# Side-chain swaps in a nanobody against an iron-sulfur cluster repair protein

Our target was the bacterial iron-sulfur cluster repair di-iron protein.

Target sequence: MKKRATQTLEEEHHIIQKVVGVMAILVEDLDKGKKPEVGILRNLVEFMQVFADKCHHGKEESILFPLLESKGVPVNGCPLGILIHEHQNGRKLVAELGEATEAYVEGKPEGHNLLRTSLQGLVNLYPNHIWKEDYLLFPMTDKILNEEEQQDLVEKFELVERTIGLDVHHRFEQLAATLAEK

Starting nanobody, numbered sequentially along the chain: EVQLVESGGGLVQPGGSLTLSCAASGFTVSGRLMAWYRQAPGKKRELVAGITEFNLTPYMDSVKGRFTISRDNAKNSVYLQMNSLRAEDTAVYYCATSEDPDSNDMRFENFALWGQGTLVTVSS

Predicted starting complex, target first:
Amino acid sequence: MKKRATQTLEEEHHIIQKVVGVMAILVEDLDKGKKPEVGILRNLVEFMQVFADKCHHGKEESILFPLLESKGVPVNGCPLGILIHEHQNGRKLVAELGEATEAYVEGKPEGHNLLRTSLQGLVNLYPNHIWKEDYLLFPMTDKILNEEEQQDLVEKFELVERTIGLDVHHRFEQLAATLAEK
Amino acid sequence: EVQLVESGGGLVQPGGSLTLSCAASGFTVSGRLMAWYRQAPGKKRELVAGITEFNLTPYMDSVKGRFTISRDNAKNSVYLQMNSLRAEDTAVYYCATSEDPDSNDMRFENFALWGQGTLVTVSS
């Protein structure tokens, strides 16, 4: 039985949720005065930039959303416009997390608050974003696309992964598992 | 016997508050995907809020900021705190989970275990 392209994206959502769960724990730790380990923070930033954005959102924005638009789903309305806006907001929050991480490492007075704010922003954004994709977008996609179109999408997703680098997907799956074990 | 039992529904004025409870028996709610759904008369059952195995809590946009889902592992229960209630929140509210305790699939068809529902009426 052939795997649907939407199943690939759903599996990636589960991995992303593990990492966002770690962020939620770190926000709680910061509120209790506990200092997060720097390596963890840098790993979170890298995961979100490469796995969540370049790979996962890249598949969605460059391949899935244009295909759905060609099938009559508006790119400037619900749901695609909202999801694209949320990708942009998430991208900004990850950049802020990266800046906050380095300020925190350098001991700057604003570092703690910037770190807490950027982490909390991601914890607020991603669960609802993922739910909208899993609950609304992917079921709609599965109704609109036939089996042949789903397989074509899988092949195009594989091309995105090869462009980013073979084994990148696997490496970040392992990183997510290591982060969640804490 | 695996069971979900909702309680806490009732008649409330607009702007009021209610707390819904979902008591589980025959399985544990800890680390499990749990959700609240609602169904208004003549409408499809719609997802209101979820709580994931990682305790992340997504909400439908129309209730975000007004409703809070939570889990109490000691009482084996899930709650929905509903504040600033509106007439359009009038519905039967259902607690749900997957039959598979390891499922992270939030799609409606994955939810196979449902409670009986509790009616919330928001009316002046």

The structures and binding outcomes here were all estimated by computation, and none was measured.

## Glu53Tyr

The Glu53Tyr swap, in the nanobody's CDR2 loop, seemed to hurt predicted binding. It replaced a negative charge with an aromatic ring, but neither the start nor the mutant could be placed reliably on the target, so contacts could not tell us why.

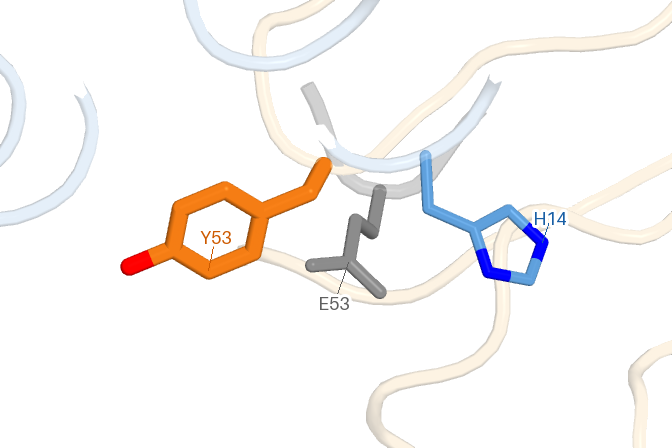
Glu53Tyr near target His14, with the old side chain in gray, the new one in orange and target residues in blue. In every panel, a dashed line is a polar contact in that particular model; only those that persist from model to model count as bonds in the text.

## Leu56Gly

The Leu56Gly mutant was thought to be less able to bind than our working design, which was still the starting sequence. Glycine removed a hydrophobic side chain and may have loosened CDR2, though without a trustworthy pose that remained a guess.

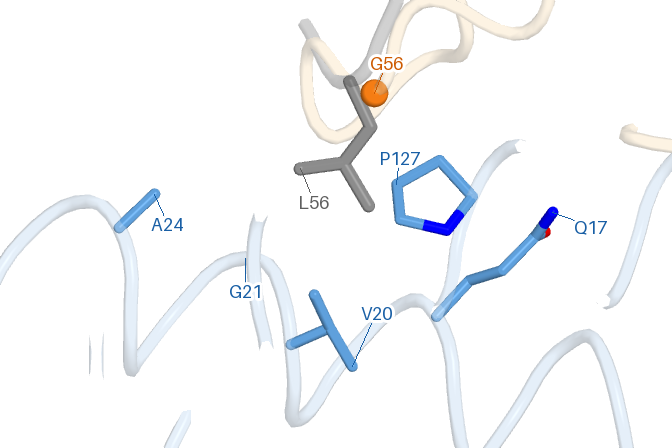
Leu56Gly with target Gln17, Val20, Gly21, Ala24 and Pro127.

## Tyr59Asp

Against the working design, Tyr59Asp was predicted to make a poorer binder. Here a large CDR2 ring gave way to a short acid. The pose stayed uncertain, and we could not separate the loss of the ring from the arrival of the charge.

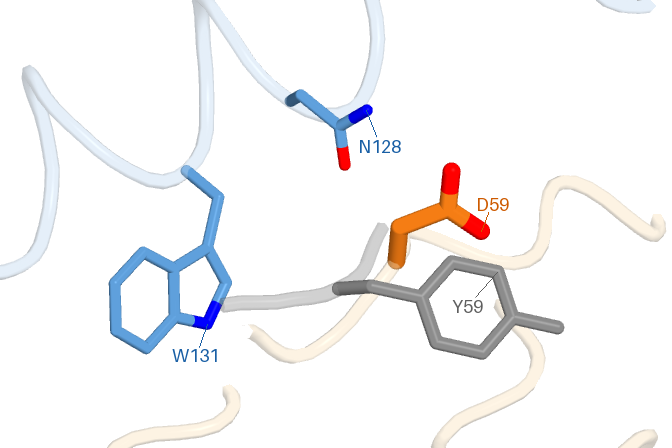
Tyr59Asp beside target Asn128 and Trp131.

## Leu56Met

Back at position 56, Leu56Met appeared to weaken modelled binding. Methionine kept the greasy character but traded leucine's branch for a longer, more flexible chain. There were no dependable contacts to compare.

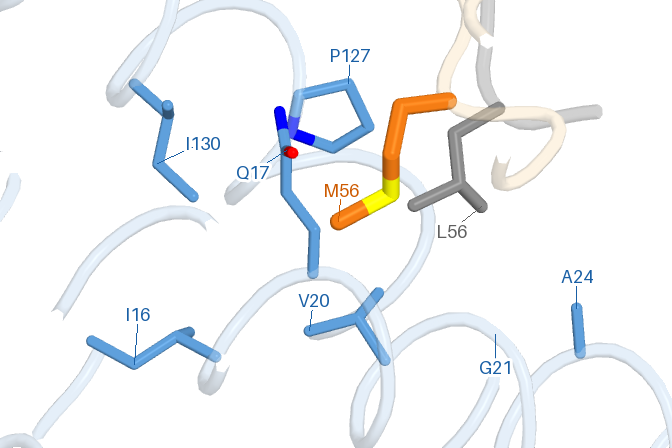
Leu56Met among target residues including Gln17, Val20, Gly21 and Pro127.

## Leu56Phe

Leu56Phe was expected to leave the nanobody less able to bind. This time the hydrophobic replacement was larger and flat, and the nanobody still had no settled position on the target.

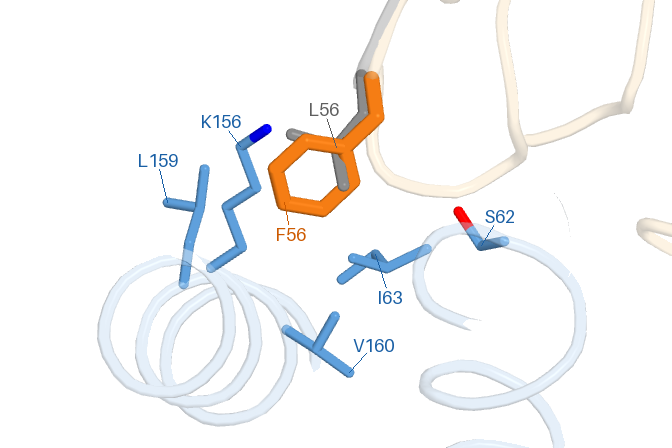
Leu56Phe with target Ser62, Ile63, Lys156, Leu159 and Val160, the old binder laid onto the new pose.

## Leu56Val

Compared with the working design, Leu56Val was computed to be a poorer binder, again with an uncertain pose. Smaller, larger and more flexible replacements had now all fallen short. That suggested leucine's particular shape mattered, beyond its being hydrophobic.

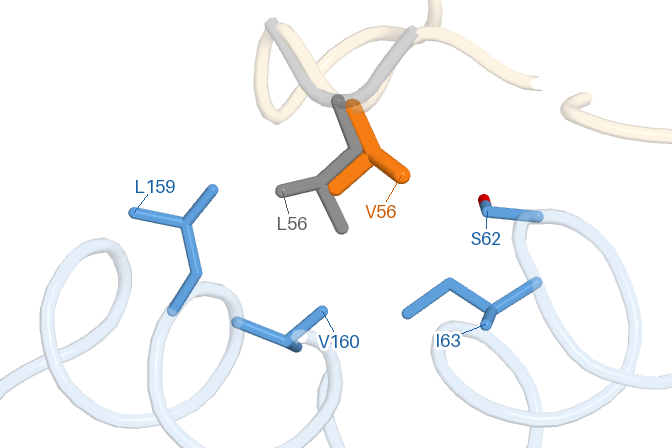
Leu56Val with target Ser62, Ile63, Leu159 and Val160, the old binder overlaid on the new pose.

## Tyr59Trp

The Tyr59Trp swap seemed to harm predicted binding. Staying aromatic was apparently not enough at this CDR2 position, but the placement was too doubtful for us to blame any contact.

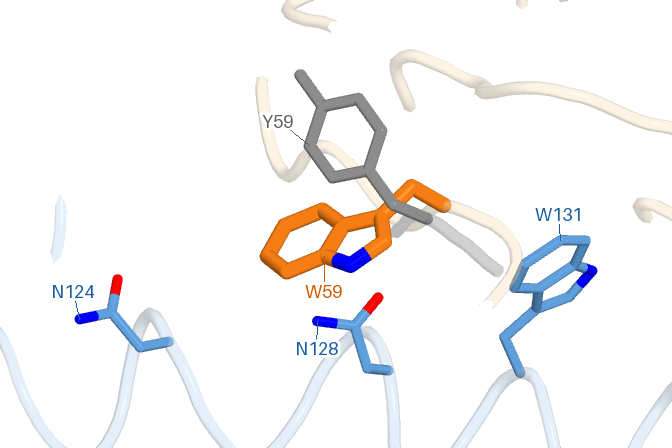
Tyr59Trp with target Asn124, Asn128 and Trp131.

## Asn110Asp

Over in CDR3, Asn110Asp was thought to leave the nanobody far better able to bind, and it became the working design. For the first time, the model placed the nanobody with confidence. Yet Asp110 itself made no consistent contact with the target. The swap added a negative charge with little change in shape, so perhaps it acted through the loop's conformation. The contacts alone did not explain the gain.

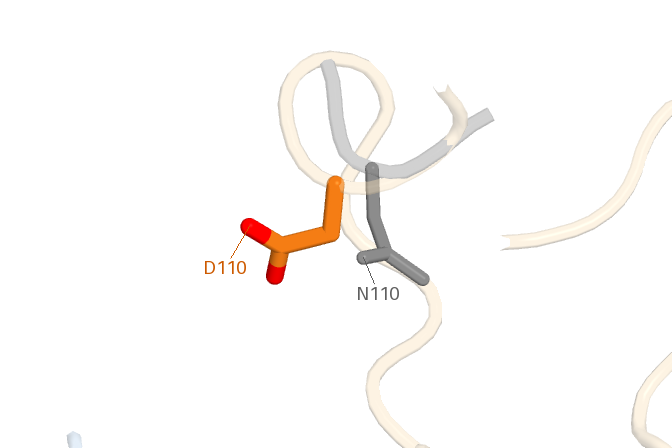
Asn110Asp, with no target residue near enough to draw.

## Tyr59Pro

Against this new working design, Tyr59Pro was predicted to make a far poorer binder. The backbone of Tyr59 had formed a hydrogen bond with target Asn128, and with proline the reliable pose disappeared altogether. Proline has no backbone amide hydrogen and restricts the shape of the chain, and either property could have disrupted that bond.

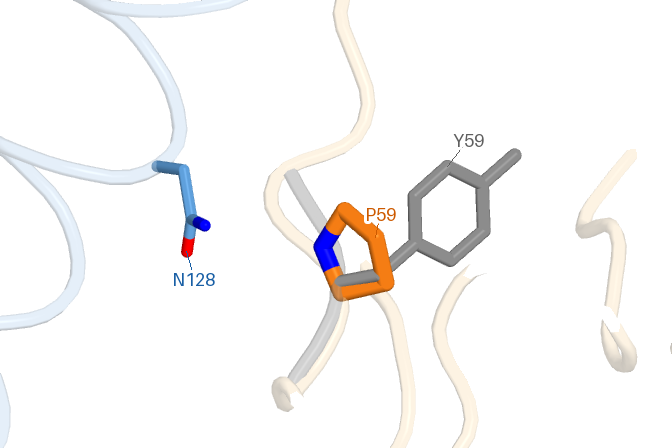
Tyr59Pro next to target Asn128.

## Phe54Asp

The Phe54Asp swap in CDR2 seemed to hurt modelled binding badly. The phenylalanine had rested against target His14, Gln17 and Lys18, whereas aspartate only grazed Gln17, Lys18 and Gly21. Elsewhere, the nanobody's Asp61 gained packing against target Lys132, which did not make up the difference.

An acid near a lysine might sound attractive. But polar side chains also have carbon-rich surfaces, and this stretch of helix apparently favored a broad ring to cover them.

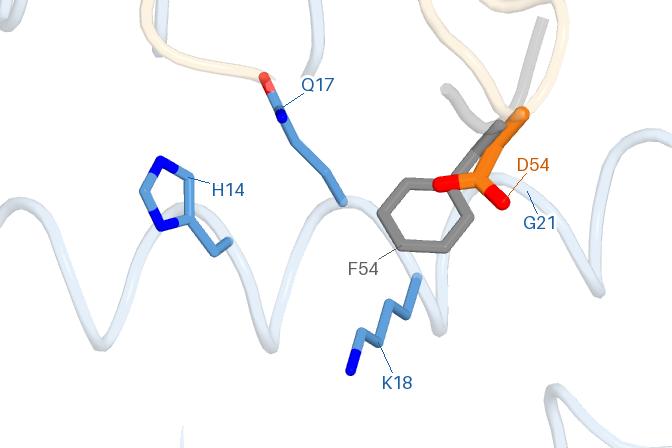
Phe54Asp with target His14, Gln17, Lys18 and Gly21.

## Tyr59Arg

The Tyr59Arg mutant was expected to be better able to bind, and the swap joined Asn110Asp in the working design. Arginine kept the backbone hydrogen bond to target Asn128. The differences lay elsewhere: the nanobody's Arg107 gained packing against target Pro139, while its Lys64 lost packing against target Asn128.

The benefit may therefore have come from a small shift in how the nanobody sat. Aspartate and tryptophan offered the same backbone chemistry yet had fared worse in the starting sequence, so the side chain probably mattered too.

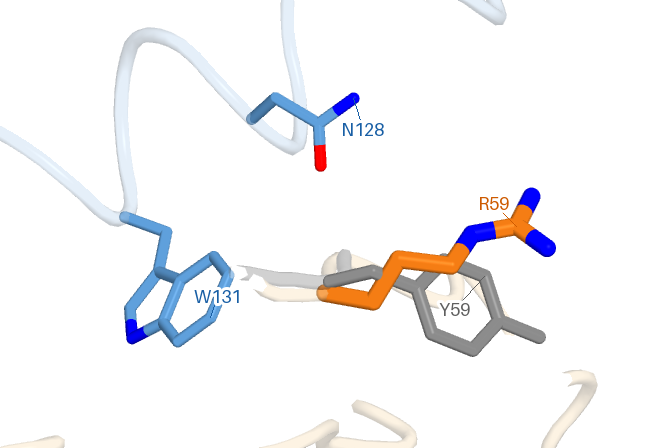
Tyr59Arg beside target Asn128 and Trp131.

## Asp105Gly

Against the working design, Asp105Gly was predicted to make a better binder, and it too was carried forward. This CDR3 aspartate had sat close to target Glu10, putting two negative charges together. Glycine made no lasting contact with the target, so the likeliest explanation was relief of that repulsion, perhaps helped by a more pliable loop.

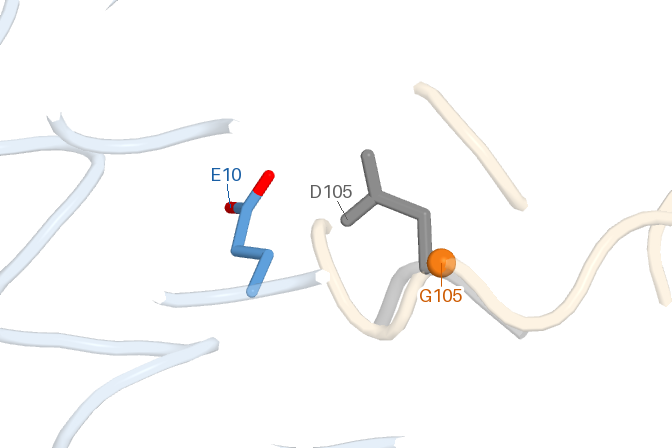
Asp105Gly near target Glu10.

## Pro58Phe

The Pro58Phe swap in CDR2 seemed to do essentially nothing to predicted binding, and it was not kept. Proline had lain against target Pro127 and Trp131, and phenylalanine touched both and reached Asn128 as well. The nanobody's Met60 also gained packing against target Trp131, and its Arg107 a hydrogen bond to target Thr6. The extra contacts brought no clear advantage, possibly because giving up proline's rigidity offset them.

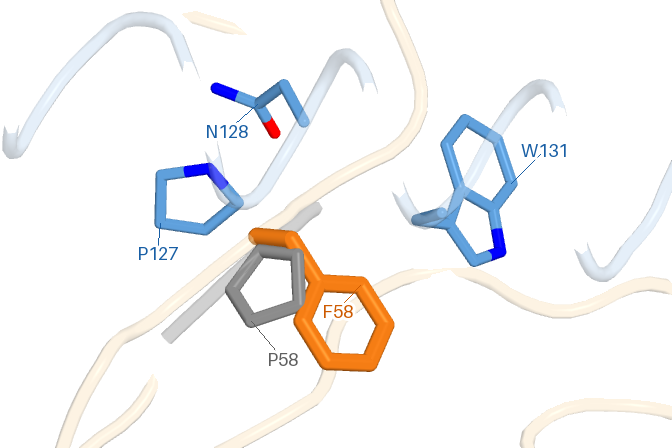
Pro58Phe with target Pro127, Asn128 and Trp131.

## Phe54Tyr

Phe54Tyr was thought to leave the nanobody less able to bind. Tyrosine preserved the packing against target His14, Gln17 and Lys18 and even added a hydrogen bond to His14, so the contacts did not account for the loss. One possibility was that taking the hydroxyl out of water cost more than the new bond returned. Phenylalanine stayed.

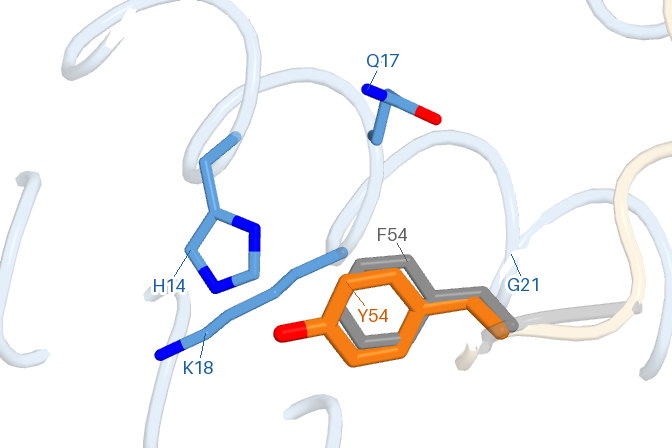
Phe54Tyr with target His14, Gln17, Lys18 and Gly21.

## Gly50Ala

Next to the working design, Gly50Ala was computed to bind about equally well, and it was not retained. This CDR2 glycine had just brushed target Trp131, while alanine had no regular partner on the target. The nanobody's Met106 also lost its packing against target Asp134. Neither contact appeared to be critical.

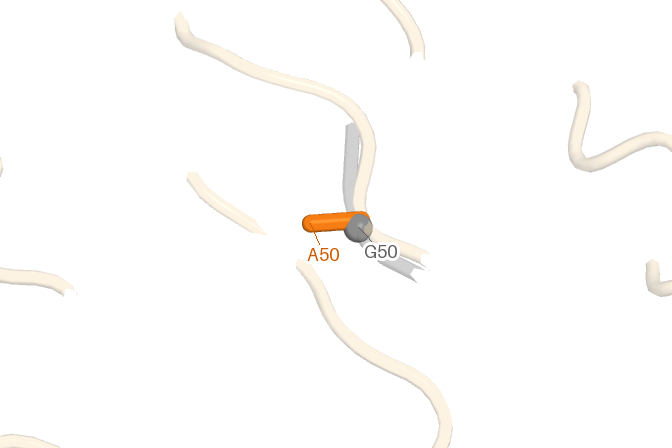
Gly50Ala, with no target residue close enough to show.

## Thr52Ile

The Thr52Ile swap in CDR2 seemed to hurt predicted binding, so threonine stayed. Both side chains only skimmed target Gln17, but their neighbors changed partners. The nanobody's Glu53 lost its hydrogen bond and packing with target His14, and its Phe54 left His14 and picked up target Gly21 and Ile25. The bulkier, nonpolar isoleucine probably nudged the loop along the helix into a less favorable position.

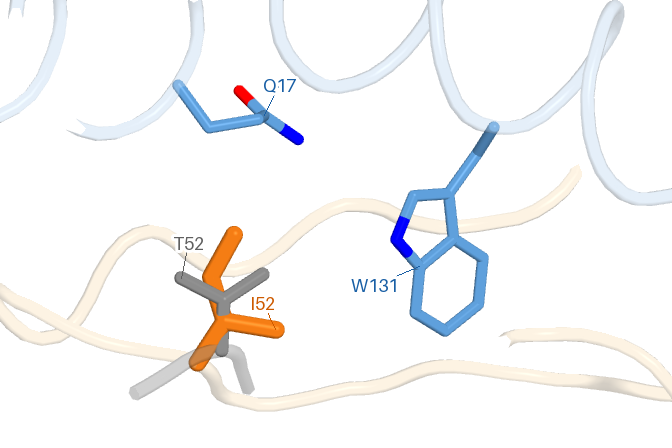
Thr52Ile with target Gln17 and Trp131.

## Tyr59Arg, Asp105Gly and Asn110Asp together

The best design overall carried these three swaps. It had a confidently modelled interface and was predicted to bind far better than the start.

Final sequence: EVQLVESGGGLVQPGGSLTLSCAASGFTVSGRLMAWYRQAPGKKRELVAGITEFNLTPRMDSVKGRFTISRDNAKNSVYLQMNSLRAEDTAVYYCATSEDPDSNGMRFEDFALWGQGTLVTVSS

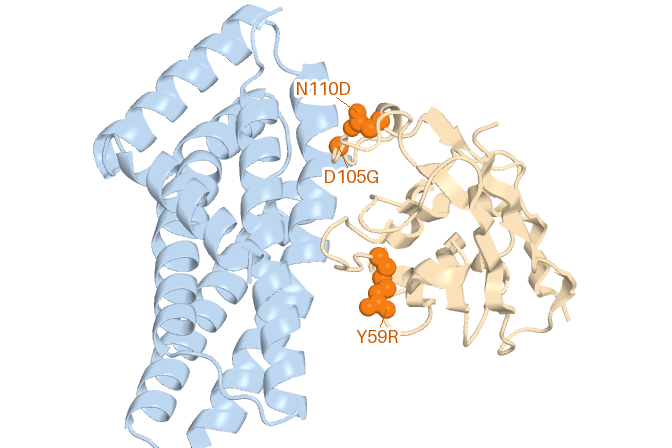
The whole final complex, with the target in pale blue, the nanobody in pale orange and the side chains that differ from the start as orange spheres.

So what did the predictions favor on this largely helical site? First came hydrophobic cover. The nanobody's Phe54 lay against target His14, Gln17 and Lys18, and its Leu56 against target Gln17, Val20, Gly21 and Pro127. Both outperformed every replacement tried, although Leu56 was varied only while the pose was uncertain. Leu47, Pro58 and Met106 of the nanobody gathered around target Trp131, with phenylalanine tolerated at position 58.

Second came matched polar partners. The nanobody's Glu53 and Asn104 formed hydrogen bonds with target His14, while its backbone at Leu47 and Arg59 bonded to target Tyr135 and Asn128, respectively. Its Asp61 formed a salt bridge with target Lys132, and its Arg107 bridged to target Glu10 and Asp142 despite the nearby positive charge of target Arg4. Most of these pairings were never tested by a swap.

Finally, the predictions favored arginine at nanobody position 59, glycine over an acid at 105 and, above all, aspartate at 110, even though it had no steady partner on the target. They argued strongly against proline at 59 and aspartate at 54, and also against a hydroxyl on the Phe54 ring or a bulkier isoleucine at 52.